# Side-chain changes in a nanobody against sugar fermentation stimulation protein B

Target, sugar fermentation stimulation protein B from Gammaproteobacteria: MSTLESAKKSQKESDWHRADIVAALHKQGWSLRRLSLHHGYKSAGALKNALDRPWPKGQKIIADAIGISPDEIWPTRYHKAFSGEWN

Starting nanobody, numbered sequentially along the chain: QVQLQESGGGLVQAGGSLRLSCTTSGRTSNLSVLSWFRQAPGEEREFVGAIGAFSGITYYADSVKGRFTISRDNAKNTFYLQMNSLKTEDTAVYYCAAARGTLGFHRPEAYDYWGQGTQVTVSS

Co-folded model of the target and the binder:
Amino acid sequence: MSTLESAKKSQKESDWHRADIVAALHKQGWSLRRLSLHHGYKSAGALKNALDRPWPKGQKIIADAIGISPDEIWPTRYHKAFSGEWN
Amino acid sequence: QVQLQESGGGLVQAGGSLRLSCTTSGRTSNLSVLSWFRQAPGEEREFVGAIGAFSGITYYADSVKGRFTISRDNAKNTFYLQMNSLKTEDTAVYYCAAARGTLGFHRPEAYDYWGQGTQVTVSS
């Protein structure tokens, strides 16, 4: 784990920047506001919360819209499962 | 470079049940939505339902709500259409489809990959 983790960190072991997530959504014809309303949230800002903090459902909704796996978009949110909570 | 294969079609009596399967293969990691469409002779392809590839959130056409259920088995790269309480109006060729984005997923034009279709015939 630590040897592999060191190699991965030198490559790219960080979450996508929120600007890149928004841009990827726009390239697919979505906005966070429209995607939020499409999924039945009353607030058009609801899915923005997934950019600010871990929220598995919101992350998966965004990942569907982009076409990239949520663990590729937010590696730090998914790789933490190896450190203390094995599923 | 994605292949879809439907199976499970056939003849069934009205009121009966049938389960269709769609196996996906190839570069499937970036597929965003998996769907079922159907087409009766002389008609355009009609949306039946879809499932978000990462979210698991399902969507259904009004004509099938409460009777059809979509599910998937990620370990087998397969998703299913469980059809209950079948009606003669459900007779059609059923297609599975997949796309890399979700905009307009109710429309056939949104889909990059299609299966060959499987015939479902509901007799009265």

All structures and binding outcomes here were computed, not measured.

## Design 1: N30S

The N30S variant's engagement with the target likely remained steady. In the binder's CDR1, Asn30 had rested against target Gly67, which the shorter serine only grazed. That contact appeared to matter little, and the starting nanobody remained the template, the best design so far and the basis for the next change.

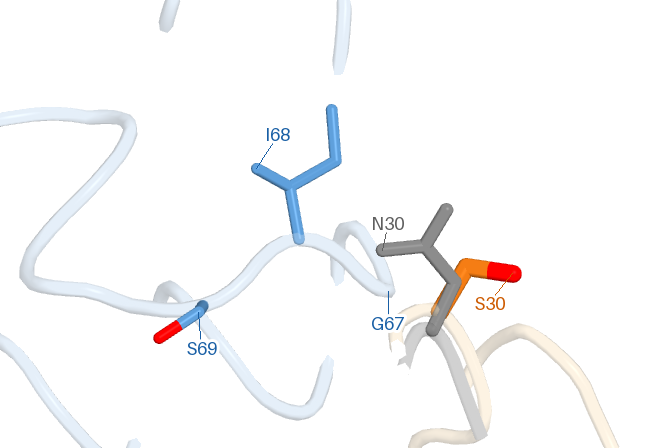
N30S beside target Gly67, Ile68 and Ser69, with the old side chain in gray, the new one in orange and target residues in blue. The close-ups each come from a single predicted structure, whose polar contacts are dashed; a bond that most other predictions lack is treated as absent in the text.

## Design 2: T102V

The T102V variant was expected to bind on par with the template. Binder Thr102, in CDR3, had hydrogen-bonded to target Trp30 and leaned on target Asp64. Valine lacks the hydroxyl but bonded to Trp30 through its backbone, while binder Tyr59 gained packing and a hydrogen bond with target His39. Gains and losses may have balanced, and the change was not kept.

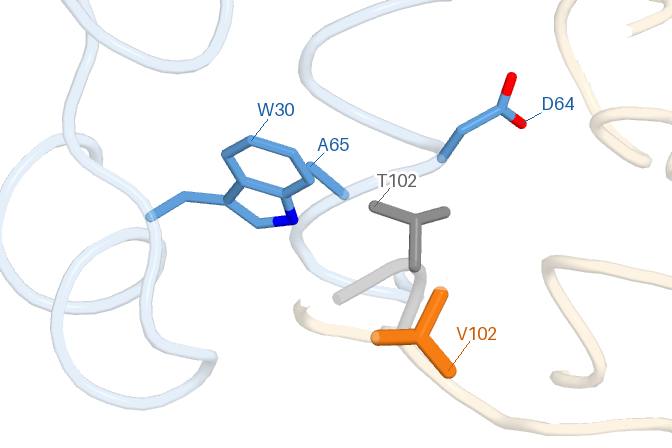
T102V with target Trp30, Asp64 and Ala65.

## Design 3: S32N

Predicted affinity following S32N decreased relative to the template. Ser32 in CDR1 had sat against target Asp64 and hydrogen-bonded to its backbone. With asparagine, the binder could not be placed reliably on the target. A short hydroxyl side chain may suit this close approach better than a longer amide, and serine stayed.

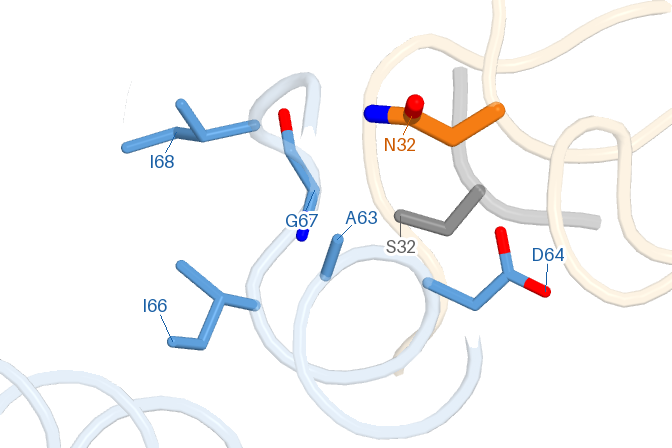
S32N near target Ala63, Asp64 and Gly67.

## Design 4: F54V

Our calculations indicated that F54V disfavored complex formation. The ring of Phe54 in CDR2 had covered target Lys60, Ala63, Asp64, Ile68, Ser69 and Pro70, while its backbone bonded to Asp64. The variant gave no dependable bound structure, but a small, branched valine probably could not span this patch of helix and loop. Phenylalanine was retained.

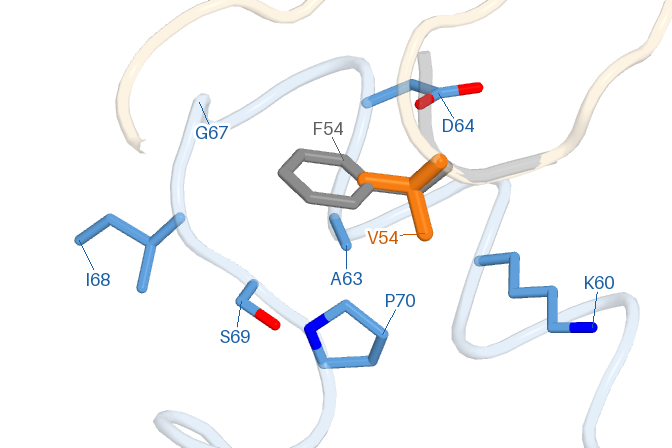
F54V laid onto the earlier design's pose, with target Lys60, Ala63, Asp64, Ile68, Ser69 and Pro70.

## Design 5: S55E

When S55E was put into the binder, modelled affinity fell. Ser55 in CDR2 had touched target Lys60 and held target Asp64 through both backbone and side-chain hydrogen bonds. The variant's placement was uncertain. Glutamate removes the hydroxyl donor and would bring a negative charge near Asp64, a plausible reason for the decline. The template kept serine.

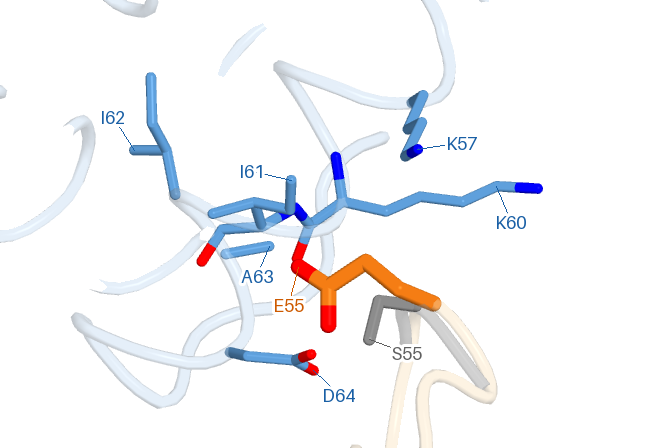
S55E superimposed on the earlier design's pose, with target Lys57, Lys60, Ile61 and Asp64.

## Design 6: G52I

The G52I variant's engagement with the target likely faded. Gly52 in CDR2 had only skimmed target Asp64, and no trustworthy arrangement emerged for isoleucine. Direct contacts did not explain the loss, although added bulk could have disturbed the adjoining binder residues that gripped Asp64. Glycine stayed.

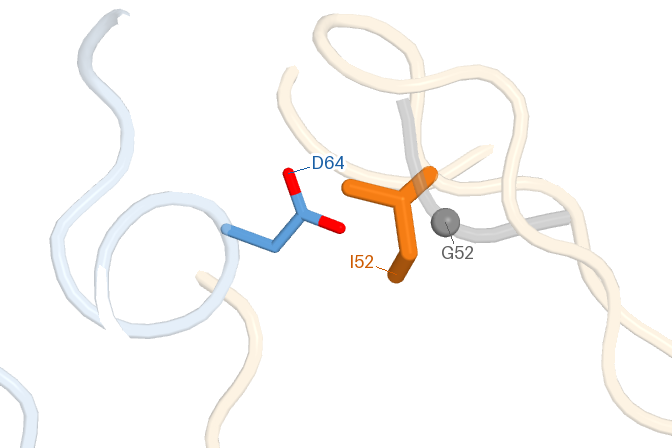
G52I next to target Asp64.

## Design 7: F105Y

The F105Y variant was expected to bind far more strongly than the template. Both the old and the new ring at this CDR3 position made only glancing contact with target His38, so the local picture did not account for the gain.

The differences lay elsewhere. Binder Tyr59 gained a hydrogen bond to target His39, and binder Arg100 bonded to the backbone of target Ile66 and settled against target Gly67. The added hydroxyl may have shifted how the nanobody sat as a whole. This design became the template.

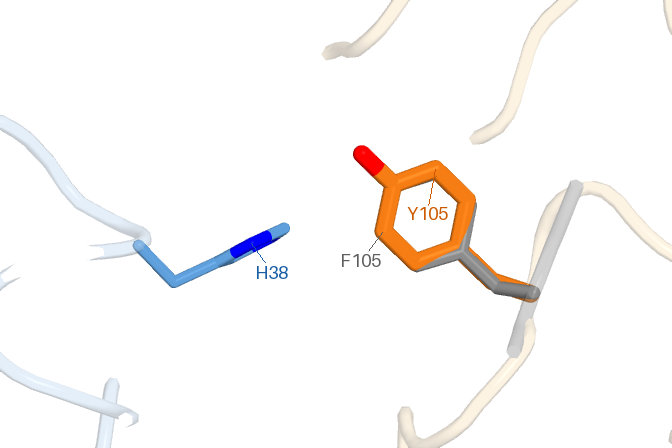
F105Y next to target His38.

## Design 8: L103G

Computed affinity following L103G stayed at about the template's level. Leu103 in CDR3 had lain against target Gly29 and Trp30, whereas glycine merely brushed target Gln28 and Trp30. Binder Arg100 also lost its bond to target Ile66.

In exchange, binder Thr102 formed a backbone-to-backbone hydrogen bond with target Ala65, and binder Tyr105 bonded to target His38. A more flexible loop may thus have made up for the missing side chain. The change was not carried forward.

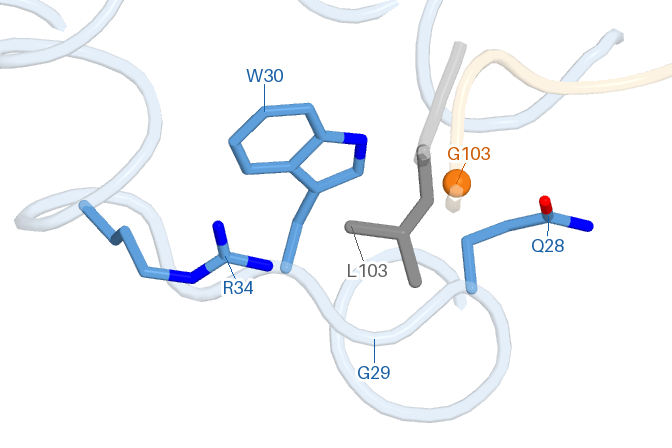
L103G with target Gln28, Gly29, Trp30 and Arg34.

## Design 9: G101P

Our calculations indicated that G101P strongly disfavored complex formation. Gly101 in CDR3 had passed lightly over target Gln28, Asp64, Ala65 and Gly67, and the proline variant had no convincing docked position. Proline adds a ring and restricts the backbone, either of which could have kept the loop from lying so close. Glycine was retained.

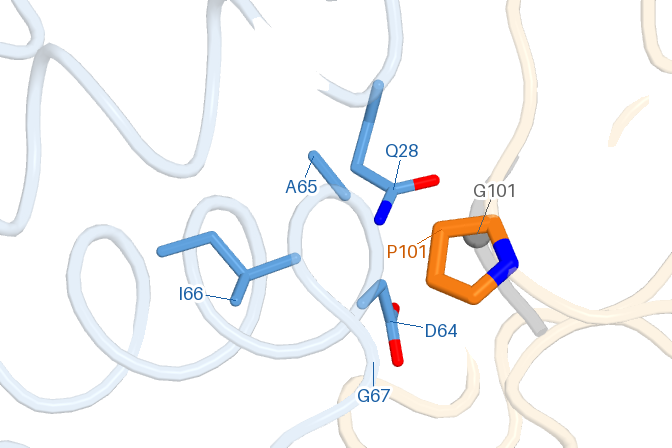
G101P among target Gln28, Asp64, Ala65, Ile66 and Gly67.

## Design 10: A53L

When A53L was put into the binder, predicted affinity rose. Alanine and leucine at this CDR2 position made the same backbone hydrogen bond to target Asp64, and the larger side chain added no contact of its own. Binder Tyr105, however, gained a hydrogen bond to target His38, suggesting an indirect benefit. A53L joined F105Y in the template.

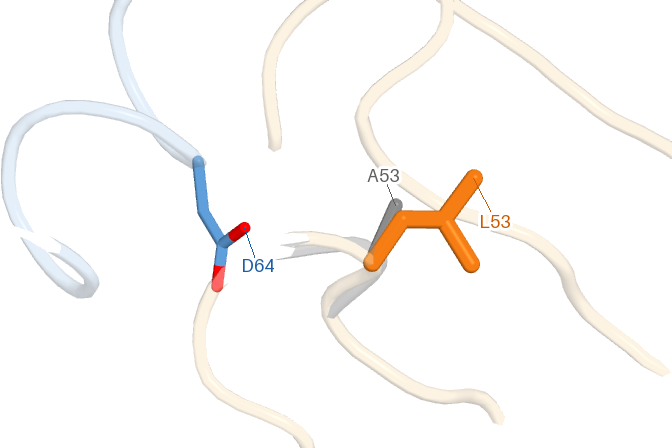
A53L beside target Asp64.

## Design 11: I57N

The I57N variant's engagement with the target likely faded sharply. Ile57 in CDR2 had nestled against target His39 and Ile61, both on helices. The asparagine complex could not be modelled with confidence, but a polar amide would be a poor substitute for hydrocarbon against a ring and an aliphatic side chain. The change was dropped.

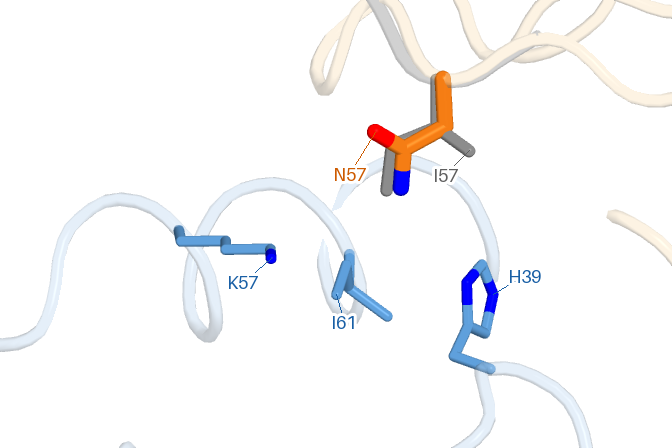
I57N with target His39, Lys57 and Ile61.

## Design 12: I57A

The I57A variant was expected to bind far more weakly than the template. Where isoleucine had reached target His39 and Ile61, alanine made no lasting contact. Binder Ser55 and Tyr59 picked up packing on Ile61 and His39, respectively. Binder Thr102 gained a backbone bond to target Trp30 but lost its packing on target Asp64 and Ala65.

Together with I57N, this suggested that the position needed both nonpolar character and reach. Isoleucine stayed.

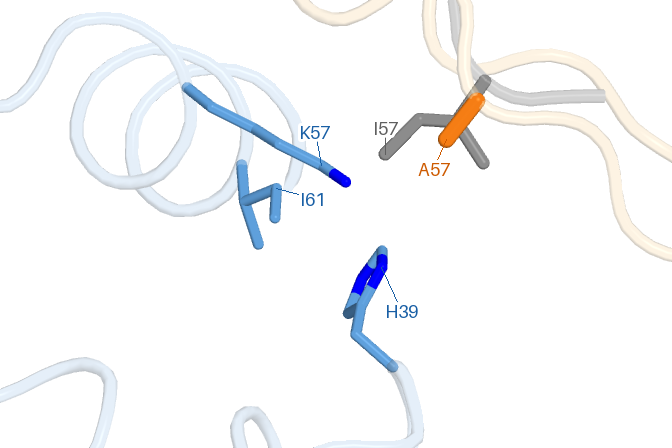
I57A with target His39, Lys57 and Ile61.

## Design 13: L103Y

Modelled affinity following L103Y increased over that of the template. Tyrosine kept leucine's contacts with target Gly29 and Trp30 and extended them to target Gln28. Next door, binder Thr102 gained a backbone-to-backbone hydrogen bond with target Asp64. The broad, flat ring probably covered this surface more fully and helped seat CDR3. L103Y was added to the template.

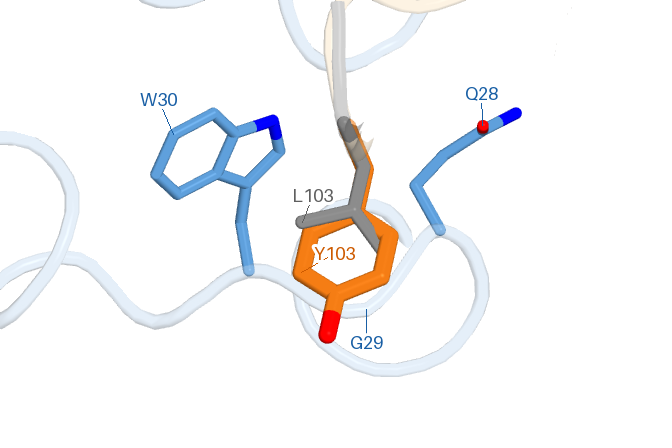
L103Y against target Gln28, Gly29 and Trp30.

## Design 14: F54Y

Our calculations indicated that F54Y was roughly neutral toward complex formation. Tyrosine preserved phenylalanine's packing and its backbone bond to target Asp64, and added a hydrogen bond to the backbone of target Ser69. Such a bond may only repay the cost of taking the hydroxyl out of water. Read alongside F54V, the result pointed to the aromatic ring as the useful feature. The template kept Phe54.

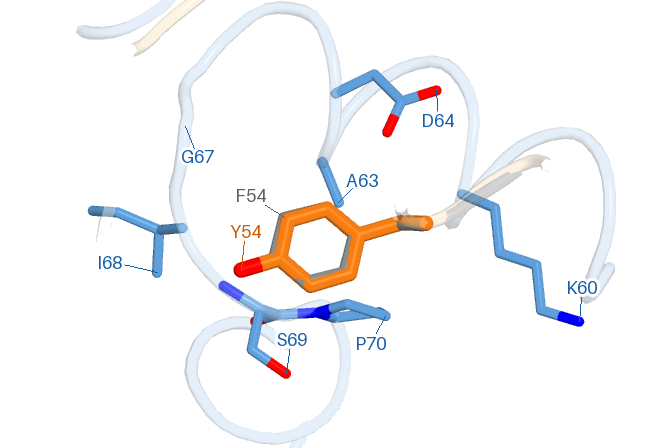
F54Y with target Lys60, Ala63, Asp64, Ile68, Ser69 and Pro70.

## Design 15: L53R

When L53R was put into the binder, computed affinity held. Arginine retained the backbone bond to target Asp64 and also reached target Trp86, without evident benefit. Since leucine had outperformed alanine and arginine matched leucine, size may have mattered more here than charge. Leucine remained in the template.

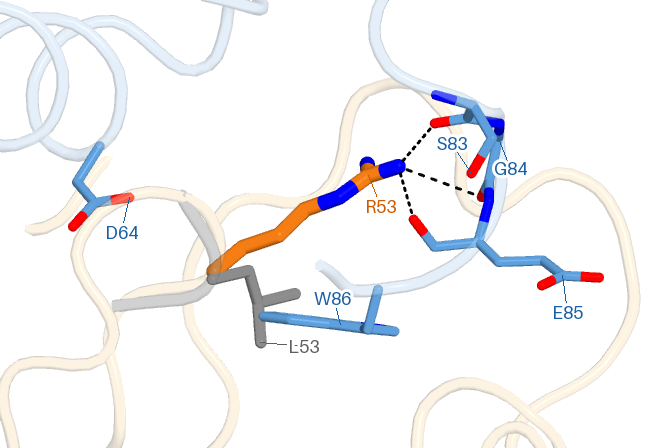
L53R with target Asp64, Glu85 and Trp86.

## Design 16: Y103P

The Y103P variant's engagement with the target likely weakened greatly. Tyrosine's packing on target Gln28, Gly29 and Trp30 dwindled to faint contacts with those residues and target Arg34. Binder Thr102 lost its hydrogen bonds to target Trp30 and Asp64, and binder Arg100 came away from target Gly67.

Proline seemed to have distorted CDR3 as well as removing the aromatic surface, and a new contact between binder Tyr59 and target His38 did not compensate. Tyrosine stayed.

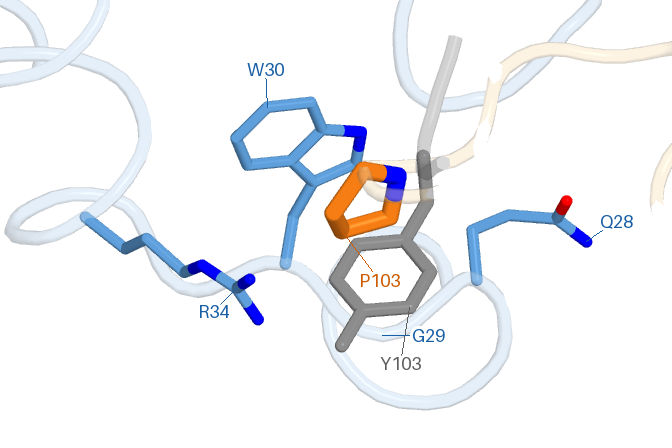
Y103P with target Gln28, Gly29, Trp30 and Arg34.

## Design 17: R100I

The R100I variant was expected to show much weaker binding than the template. Both residues at this CDR3 position rested on target Gly67, so the contacts left the loss unexplained. Arginine's charge or flexible length may have mattered, and it was retained.

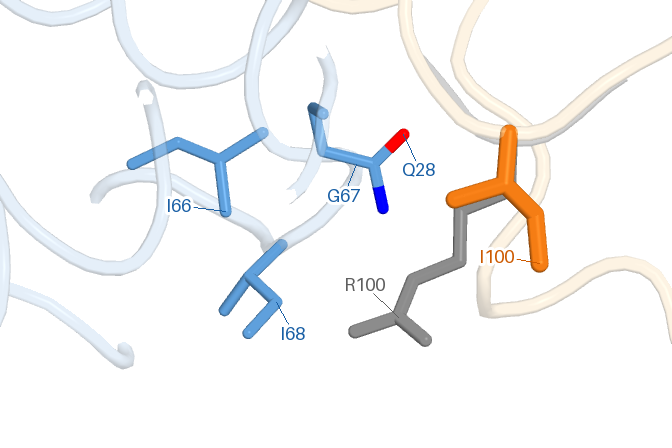
R100I near target Gln28, Ile66, Gly67 and Ile68.

## Design 18: Y103R

Predicted affinity following Y103R decreased steeply from the template's. Arginine kept contact with target Gln28 but gave up target Gly29 and Trp30. Binder Thr102 lost its side-chain bond to Trp30 and its hold on target Asp64, instead bonding through its backbone to target Trp30 and Ala65. A flexible, charged chain apparently could not replace the ring, and the template was unchanged.

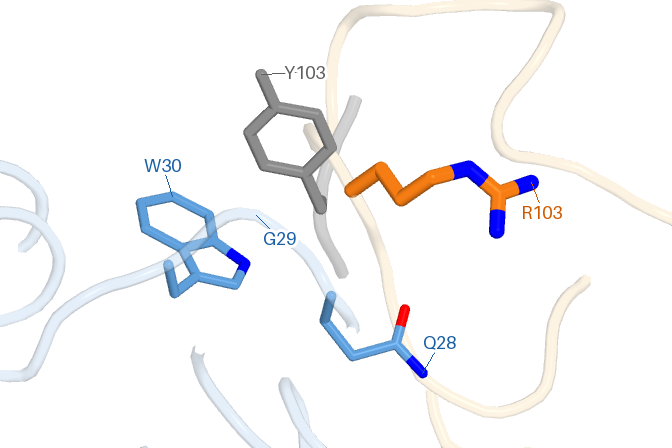
Y103R with target Gln28, Gly29 and Trp30.

## Design 19: G52P

When G52P was put into the binder, modelled affinity fell a long way. Binder Gly52 had made only marginal contact with target Asp64, and the variant yielded no reliable complex. As with G52I, the likeliest reading was that CDR2 needed glycine's small size or backbone freedom. The change was set aside.

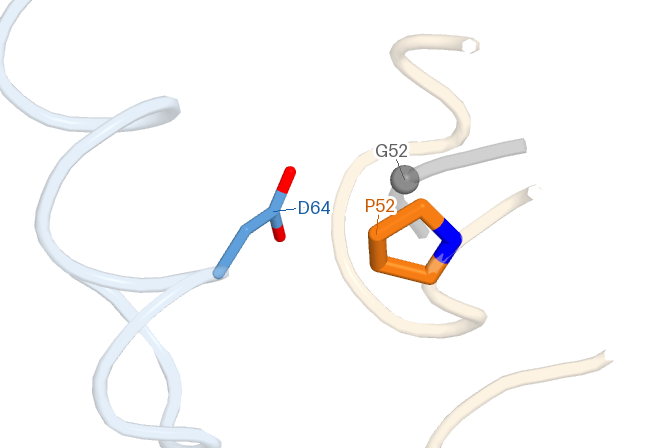
G52P next to target Asp64.

## The final design: A53L, L103Y and F105Y

Design 13 was the best overall, with a confidently modelled interface and far stronger predicted binding than the starting nanobody.

Its sequence: QVQLQESGGGLVQAGGSLRLSCTTSGRTSNLSVLSWFRQAPGEEREFVGAIGLFSGITYYADSVKGRFTISRDNAKNTFYLQMNSLKTEDTAVYYCAAARGTYGYHRPEAYDYWGQGTQVTVSS

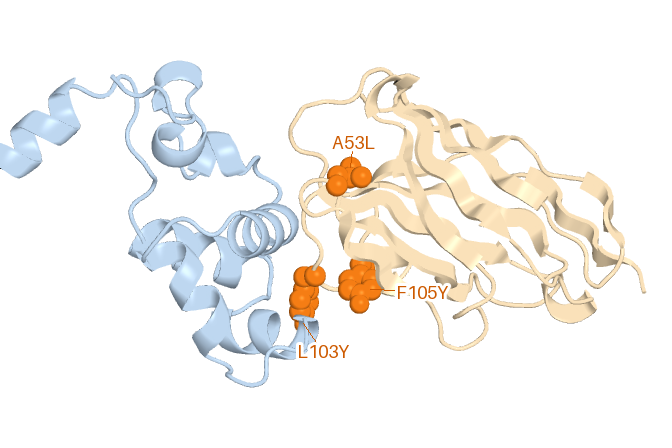
The whole final complex, with the target in pale blue, the binder in pale orange and the side chains changed by A53L, L103Y and F105Y as orange spheres.

## What the predictions favored

The predictions favored a binder that surrounded target Asp64 with hydrogen bonds. These came from the backbone of binder residues 53 to 55 and the Ser55 hydroxyl, while binder Ser32 and Thr102 bonded to the Asp64 backbone. Around this center, CDR2 did best with an aromatic ring at 54, a sizable nonpolar side chain at 57 against target His39 and Ile61, and a residue larger than alanine at 53.

In CDR3, the calculations preferred arginine at 100, tyrosine at 103 across target Gln28, Gly29 and Trp30, and tyrosine at 105 beside target His38. Serine at binder position 30 and valine at 102 were tolerated in the starting design.

The binder changes to avoid, by these predictions, were longer side chains in place of Ser32 or Ser55, loss of the ring at 54 or 103, a small or polar residue at 57, and isoleucine at 100. Loop shape also appeared to count: Gly52 accepted neither isoleucine nor proline, and proline at 52, 101 or 103 sharply lowered predicted binding.